The target is a DUF3052 family protein from unclassified Chloroflexota.

Target sequence: MTAPRTMRAAEEVVPKLGVKPGLPALRVGGTRTYDRPIEHLAGQLDVVDLRLPLRAKDGRYGLVLCFALAECDPRLLGREVVRVAHPDGAIWVVVWKKDHLLAGAPSWEQVQEAVLATGWVDNKVLSLGEQVYATRYVRRRRPGKPALREPKPPPGR

Starting minibinder sequence: ESIFRRLFRRFPDIEYDEDEPEDYAVLFAHRLRLAIRRGTATAEDRRIYRRYRPIFRELLRRY

Computed backbone of the complex, before any changes:
Amino acid sequence: MTAPRTMRAAEEVVPKLGVKPGLPALRVGGTRTYDRPIEHLAGQLDVVDLRLPLRAKDGRYGLVLCFALAECDPRLLGREVVRVAHPDGAIWVVVWKKDHLLAGAPSWEQVQEAVLATGWVDNKVLSLGEQVYATRYVRRRRPGKPALREPKPPPGR
Amino acid sequence: ESIFRRLFRRFPDIEYDEDEPEDYAVLFAHRLRLAIRRGTATAEDRRIYRRYRPIFRELLRRY
Repeated sequence: MTAPRTMRAAEEVVPKLGVKPGLPALRVGGTRTYDRPIEHLAGQLDVVDLRLPLRAKDGRYGLVLCFALAECDPRLLGREVVRVAHPDGAIWVVVWKKDHLLAGAPSWEQVQEAVLATGWVDNKVLSLGEQVYATRYVRRRRPGKPALREPKPPPGR
Repeated sequence: ESIFRRLFRRFPDIEYDEDEPEDYAVLFAHRLRLAIRRGTATAEDRRIYRRYRPIFRELLRRY
């Protein structure tokens, strides 16, 4: 199993993942770099291999951190990460940056297409280091105008 | 009106994070390129992508 050589420090990453206290977290494959602070915040962390179907229960996890860094079927991966996620949870799928993409590993586009087909949407990207980045997926709420949110304005123009 | 305000209005689910400005720019670049490739891009989507093409293409080369 291929793993990235370096990862951003856990104190920079884990606060941005949105770990939900009171719901367990799941890591699929990858590296244990973030395991201790995730387990501390969630109360429980389960770890499974990137093998489909995932050896994990339906609807269980408030955070799914999936390292899609080896060959797998992106359509099945997308259905499976959604299947195991609690409806109010967040799914982060980690892929290789394009300069490091291994043959057979899914691209951002393949994962996005697969997860979007389930009714979950991508809404955040987070670099995890030089070689990999993560995209957060959350369940799409029922149609209706979103409440107007004013994000913090970017600097200047 | 700033480009980022227009893009957040266009893609309202995307989260702003002032500590990670490149990361939401990557997501805008991906969303605009996909809309163009799929034929769902608006005229404004195409104008924004064309105007900022060097930045978006560099992000999409890396990510």

All structures and outcomes described here are computed predictions, and none has been tested by experiment.

## Trial 1: Position 16

Modelling Y to P at position 16 places it above the template, the best design so far, which here is the starting binder. The binder's loop residue Y16 rests against target P151, K152 and P154 and hydrogen-bonds to the P153 backbone. Proline keeps no steady contact, and binder E15 also loses its salt bridge to target K124. These losses do not explain the gain, though proline may usefully stiffen the loop. The mutation joins the template.

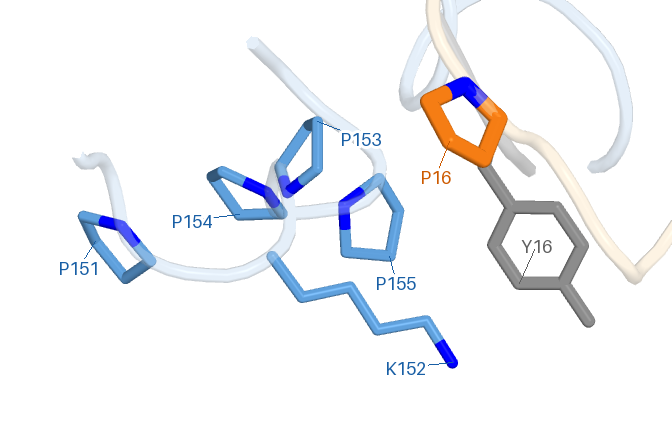
Y to P at position 16 beside target residues P151 to P155, with the old side chain gray, the new one orange and the target's residues blue. Here and below, any dashes link polar atoms that lie close in one sampled model; only those that persist from model to model count as bonds in the text.

## Trial 2: Position 30

The prediction for H to R at position 30 is a large loss in affinity. H30, in the binder's second helix, lies against target W108 and hydrogen-bonds to Y133. Arginine keeps both partners and adds a hydrogen bond to target T135, but binder L27 and L34 lose their packing against W108. The longer, charged side chain may disturb its neighbors' hydrophobic fit. The template keeps H30.

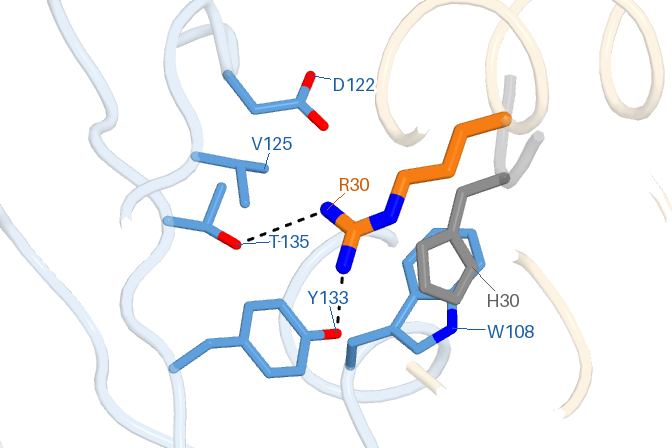
H to R at position 30, with target W108, Y133 and T135.

## Trial 3: Positions 14 and 30

The computed effect on binding of I to R at position 14 with H to F at position 30 is strongly negative. Position 14 loses only a faint contact with target N123. Phenylalanine packs against target W108 and Y133 but cannot make histidine's hydrogen bond. The binder shifts, losing hydrogen bonds to the target backbone at N123 and S127. Neither mutation can be blamed alone, and neither is kept.

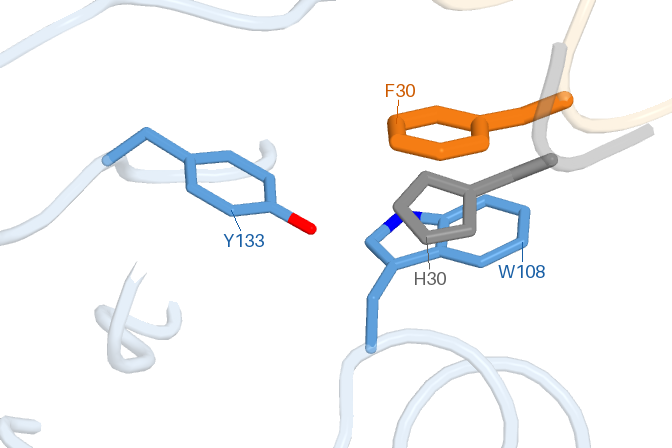
H to F at position 30, with target W108 and Y133.

## Trial 4: Position 38

With R to V at position 38, predicted binding deteriorates relative to the template. R38, in the binder's second helix, only grazes target Q112, E113 and L116, and valine makes no lasting contact. Nearby, binder L34 loses its packing against target W108, so arginine may help seat this end of the helix. R38 stays.

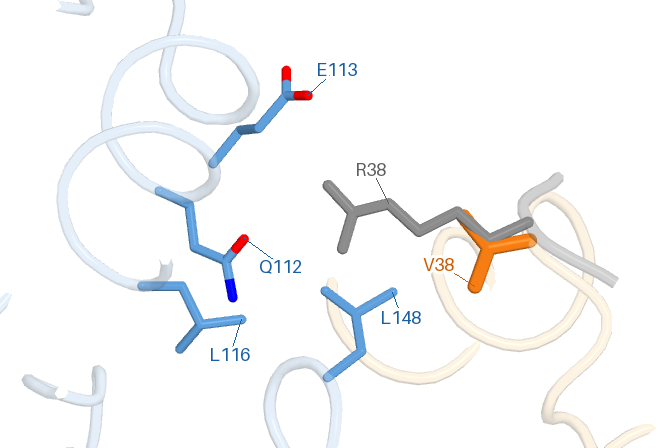
R to V at position 38, near target Q112, E113 and L116.

## Trial 5: Positions 30 and 61

After H to M at position 30 and R to Y at position 61, modelled binding is worse than the template's. Methionine touches target W108 and Y133 without the hydrogen bond, and binder L27 loses contact with W108. Position 61, in the third helix, remains marginal to the interface. Hydrophobic contact alone may be a poor substitute for histidine, although the paired change leaves this uncertain. Both mutations are dropped.

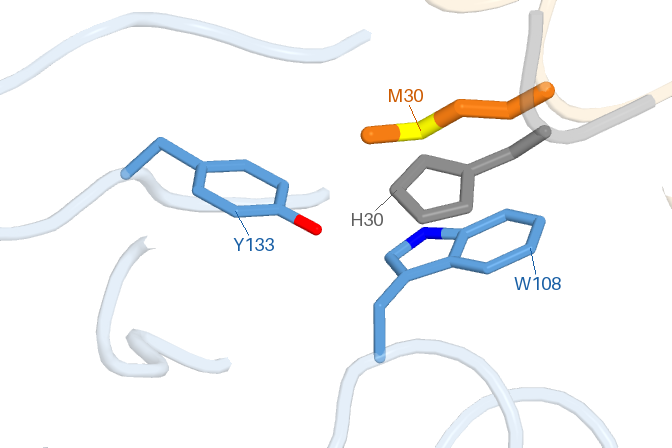
H to M at position 30, with target W108 and Y133.

## Trial 6: Positions 20 and 30

Modelling E to K at position 20 with H to R at position 30 places the pair below the template. Reversing the charge of binder E20 replaces salt bridges to target R8 and K16 with a contact at S127. In a shifted pose, binder R30 gains a salt bridge to target D122, but L27 and L34 again part from target W108. The new contacts apparently fail to cover these losses, and the template stands.

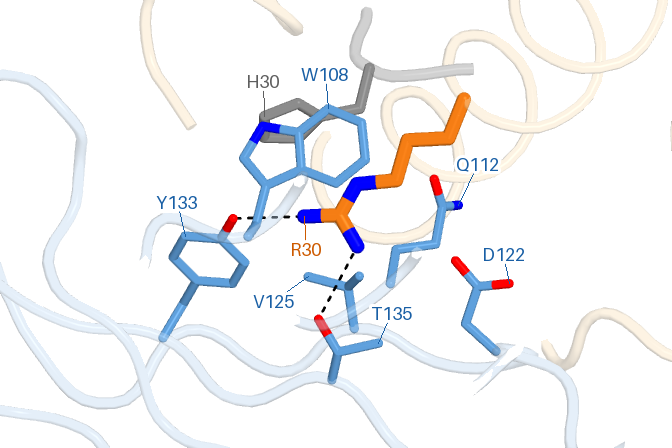
H to R at position 30, with target W108, D122, Y133 and T135.

## Trial 7: Positions 17 and 20

For D to A at position 17 with E to W at position 20, the expected result is a loss in affinity. In the binder's loop, D17 pairs with target K124, and E20 with target R8 and K16. Neither replacement holds a steady contact, which suggests that this basic patch rewards negative charge more than hydrophobic bulk. Both acids are retained.

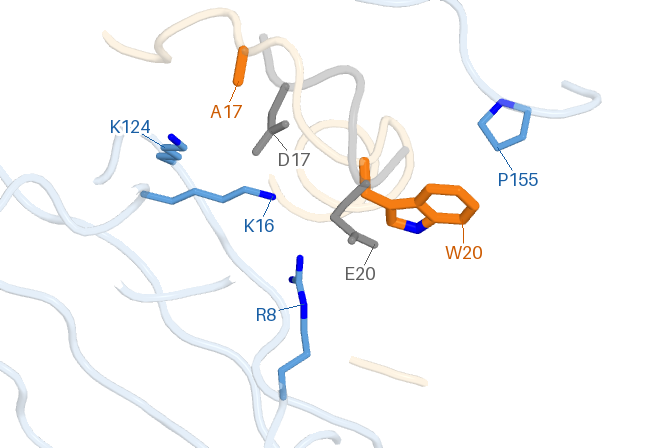
D to A at position 17 and E to W at position 20, with target R8, K16 and K124.

## Trial 8: Position 23

The predicted effect of D to A at position 23 on binding is strongly negative. D23, in the binder's second helix, fits against target V125 and L126 and hydrogen-bonds to the backbone of S127. Alanine keeps only the V125 contact. A carboxylate can accept a hydrogen bond from a backbone amide and a methyl group cannot, so the helix probably loses an anchor. D23 remains.

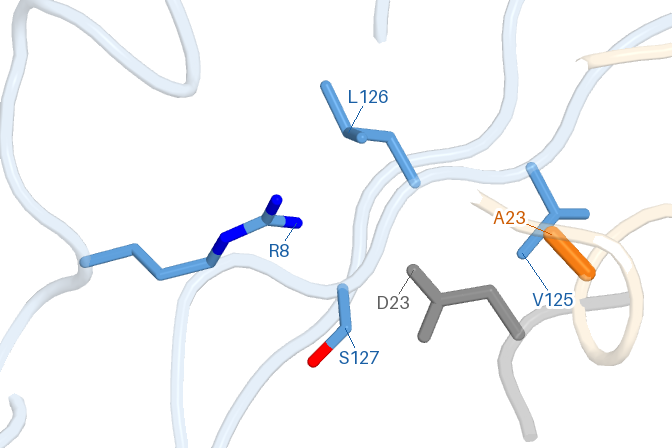
D to A at position 23, with target V125, L126 and S127.

## Trial 9: Position 38

With R to Q at position 38, computed binding deteriorates sharply. Glutamine loses arginine's light contacts with target Q112, E113 and L116. Farther away, binder E20 loses its salt bridge to target R8, and binder D23 its contacts with target L126 and S127. Like valine, glutamine removes a positive charge near target E113, but the local contacts hardly explain so large a loss. The template is unchanged.

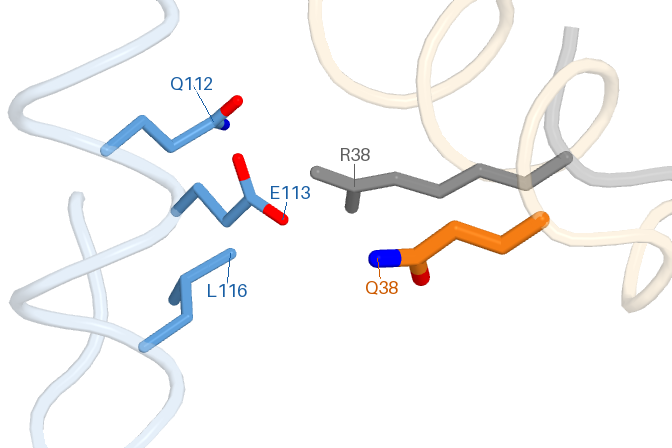
R to Q at position 38, near target Q112, E113 and L116.

## Trial 10: Positions 30 and 58

After H to R at position 30 and E to S at position 58, predicted binding is far worse than the template's. Position 58 has no steady target contact in either form. Arginine again hydrogen-bonds to target Y133 and T135, while the binder shifts and its L27 and L34 leave target W108. The resemblance to trial 2 points to arginine as the likely cause. Neither mutation is adopted.

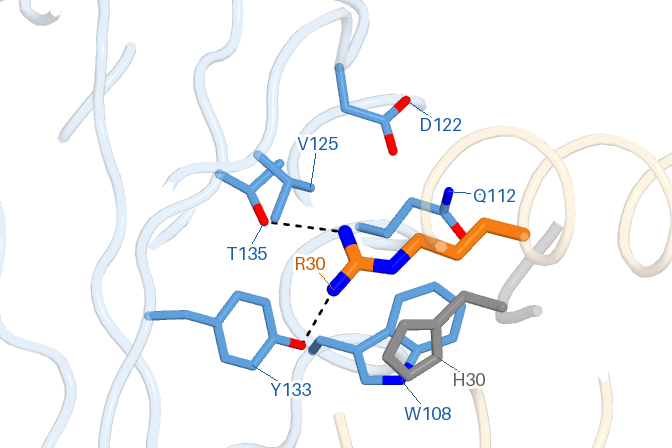
H to R at position 30, among target W108, V125, Y133 and T135.

## Trial 11: Position 63

Modelling Y to R at position 63 places it far below the template. The binder's terminal Y63 packs against target K97 and Y133, hydrogen-bonding to the first and, through its backbone, to the second. The variant cannot be placed reliably on the target, so its contacts are unknown. Trading an aromatic ring for a positive charge near target K97 and K98 is plausibly unfavorable. Y63 stays.

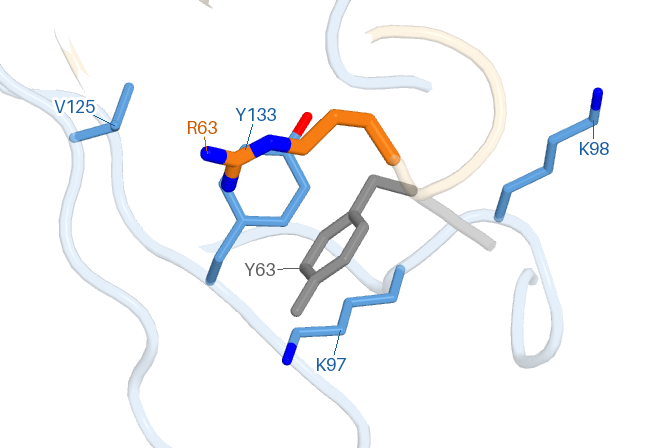
Y to R at position 63, with target K97, K98 and Y133.

## Trial 12: Positions 60 and 61

The prediction for L to F at position 60 with R to K at position 61 is a large loss in affinity. Binder L60 makes a backbone hydrogen bond to target K98, whereas phenylalanine merely brushes that residue. Position 61 remains peripheral, and binder D23 loses its hold on target L126 and S127. The bulkier ring may alter how the helices sit, but the two mutations are not tested apart. Both are discarded.

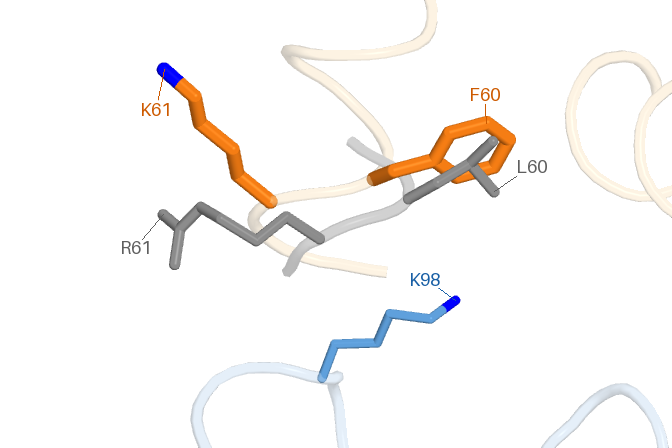
L to F at position 60 and R to K at position 61, beside target K98.

## Trial 13: Positions 17 and 20

The modelled effect on binding of D to A at position 17 with E to Q at position 20 is negative. Alanine again gives up the salt bridge to target K124. Glutamine is about the size of glutamate, yet only skims target R8 and K16. As in trial 7, lost charge is the likely explanation, with each position's share unresolved. The template stands.

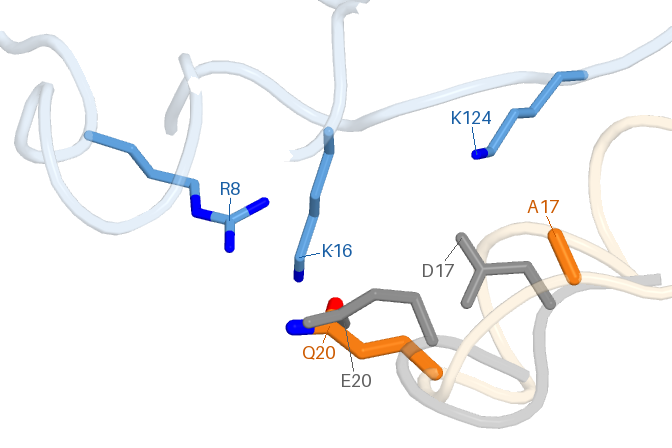
D to A at position 17 and E to Q at position 20, with target R8, K16 and K124.

## Trial 14: Positions 62 and 63

With R to Y at position 62 and Y to F at position 63, predicted binding deteriorates greatly. In the template, R62 makes a backbone-to-backbone hydrogen bond with target K98, and Y63 engages target K97 and Y133. The variant's placement is too uncertain for its contacts to explain the loss. Neither mutation is carried forward.

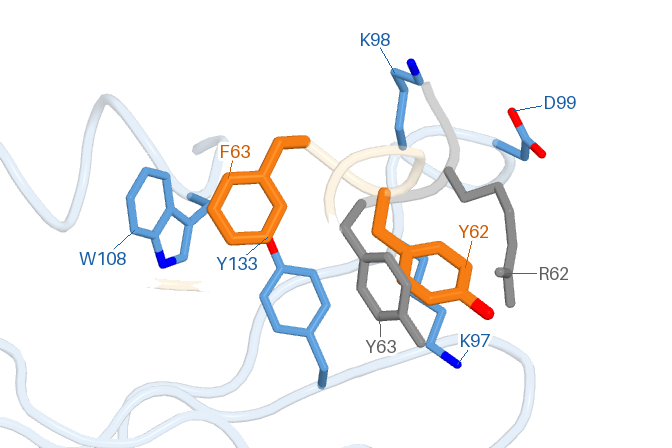
R to Y at position 62 and Y to F at position 63, with target K97, K98 and Y133.

## Trial 15: Position 63

After Y to F at position 63 alone, computed binding is far worse than the template's. Phenylalanine still lies against target Y133, but it loses the hydrogen bond and packing with K97 and meets V125 instead. The binder shifts, and its E20 and D23 lose contacts too. Since only a hydroxyl is removed, that group probably helps position the terminus, and its absence could also account for trial 14. Tyrosine is retained.

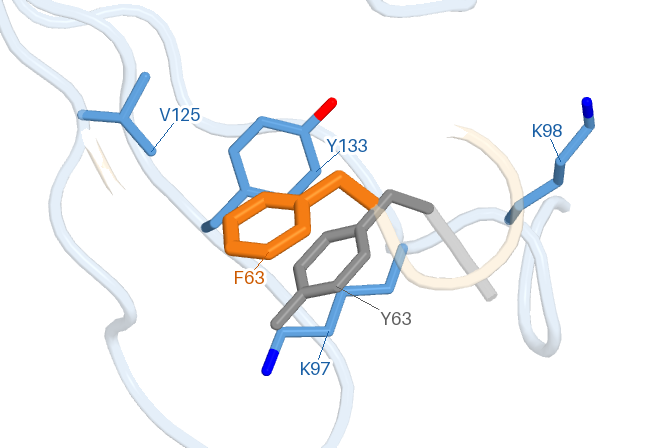
Y to F at position 63, with target K97, V125 and Y133.

## Trial 16: Positions 17 and 61

Modelling D to E at position 17 with R to N at position 61 places the pair above the template. Glutamate, one methylene longer, forms salt bridges to both target K124 and R136, where aspartate reaches only K124. Binder D19 also gains a bridge to K124, while binder E15 loses its bonds to target N123 and R136, and binder E20 its bridge to target R8.

Asparagine, like arginine, only grazes target K98 and D99. The gain may come from glutamate's reach, from less positive charge near K98, or from both. The two mutations join the template.

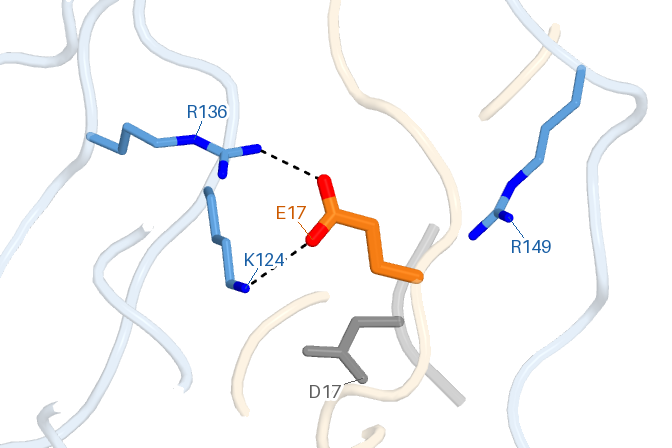
D to E at position 17, with target K124 and R136 and the old binder laid onto the new pose.

## Trial 17: Positions 15 and 19

For E to I at position 15 with D to W at position 19, the expected result is a loss in affinity against the new template. Binder E15 now has no steady contact, and isoleucine adds only a faint one with target N123. Tryptophan trades D19's packing and salt bridge with target K124 for a light touch on P154, which seems the likelier source of the loss. Both mutations are set aside.

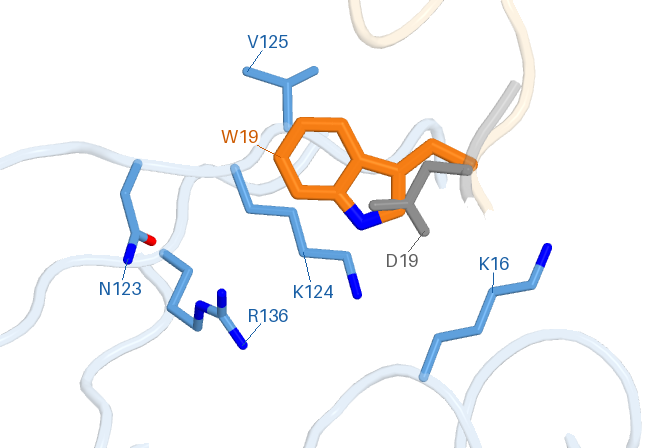
D to W at position 19, with target K16, K124 and R136.

## Trial 18: Position 13

The predicted effect of D to S at position 13 on binding is negative. The binder's loop residue D13 rests against target V121 and forms a salt bridge with R140. Serine keeps the packing and hydrogen-bonds to the backbone of target D122, but this apparently does not replace the charge pair. D13 is kept.

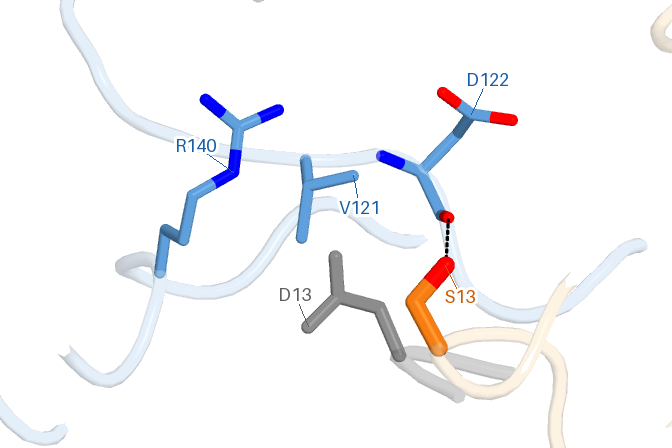
D to S at position 13, with target V121, D122 and R140.

## What the target wants from a binder

The best design is the template from trial 16, which is predicted to bind far better than the starting binder. It carries Y to P at position 16, D to E at position 17 and R to N at position 61.

Final sequence: ESIFRRLFRRFPDIEPEEDEPEDYAVLFAHRLRLAIRRGTATAEDRRIYRRYRPIFRELLNRY

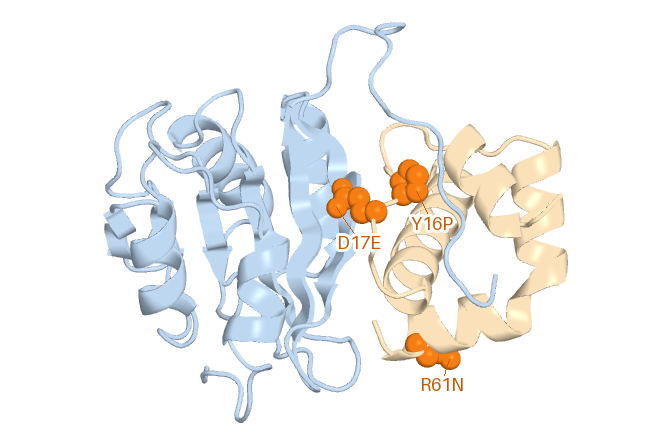
The final complex, with the target pale blue, the binder pale orange and the side chains that differ from the start as orange spheres.

The predictions favor an acidic binder loop facing the target's basic residues, with D13 meeting target R140, E17 meeting target K124 and R136, and D19 also meeting K124. They prefer proline to tyrosine at position 16 and support keeping E20, although it is changed only alongside other residues.

In the second helix, the favored design sets D23, V26 and L27 against target V125, and L27, H30 and L34 around target W108. Histidine suits position 30 better than any replacement tried, probably because it hydrogen-bonds to target Y133 while preserving the surrounding fit. Binder R31 and R37 pair with target D122 and E109, and binder R38 hydrogen-bonds to target Q112. At the binder's C terminus, the backbones of L60 and R62 hold target K98, and position 63 favors tyrosine, hydroxyl included, against target K97 and Y133.

The predictions argue against neutralizing or reversing the loop's contacting acids, and against replacing binder D23, H30, R38 or Y63. A side chain that gains contacts of its own can still lower predicted affinity when its neighbors lose theirs.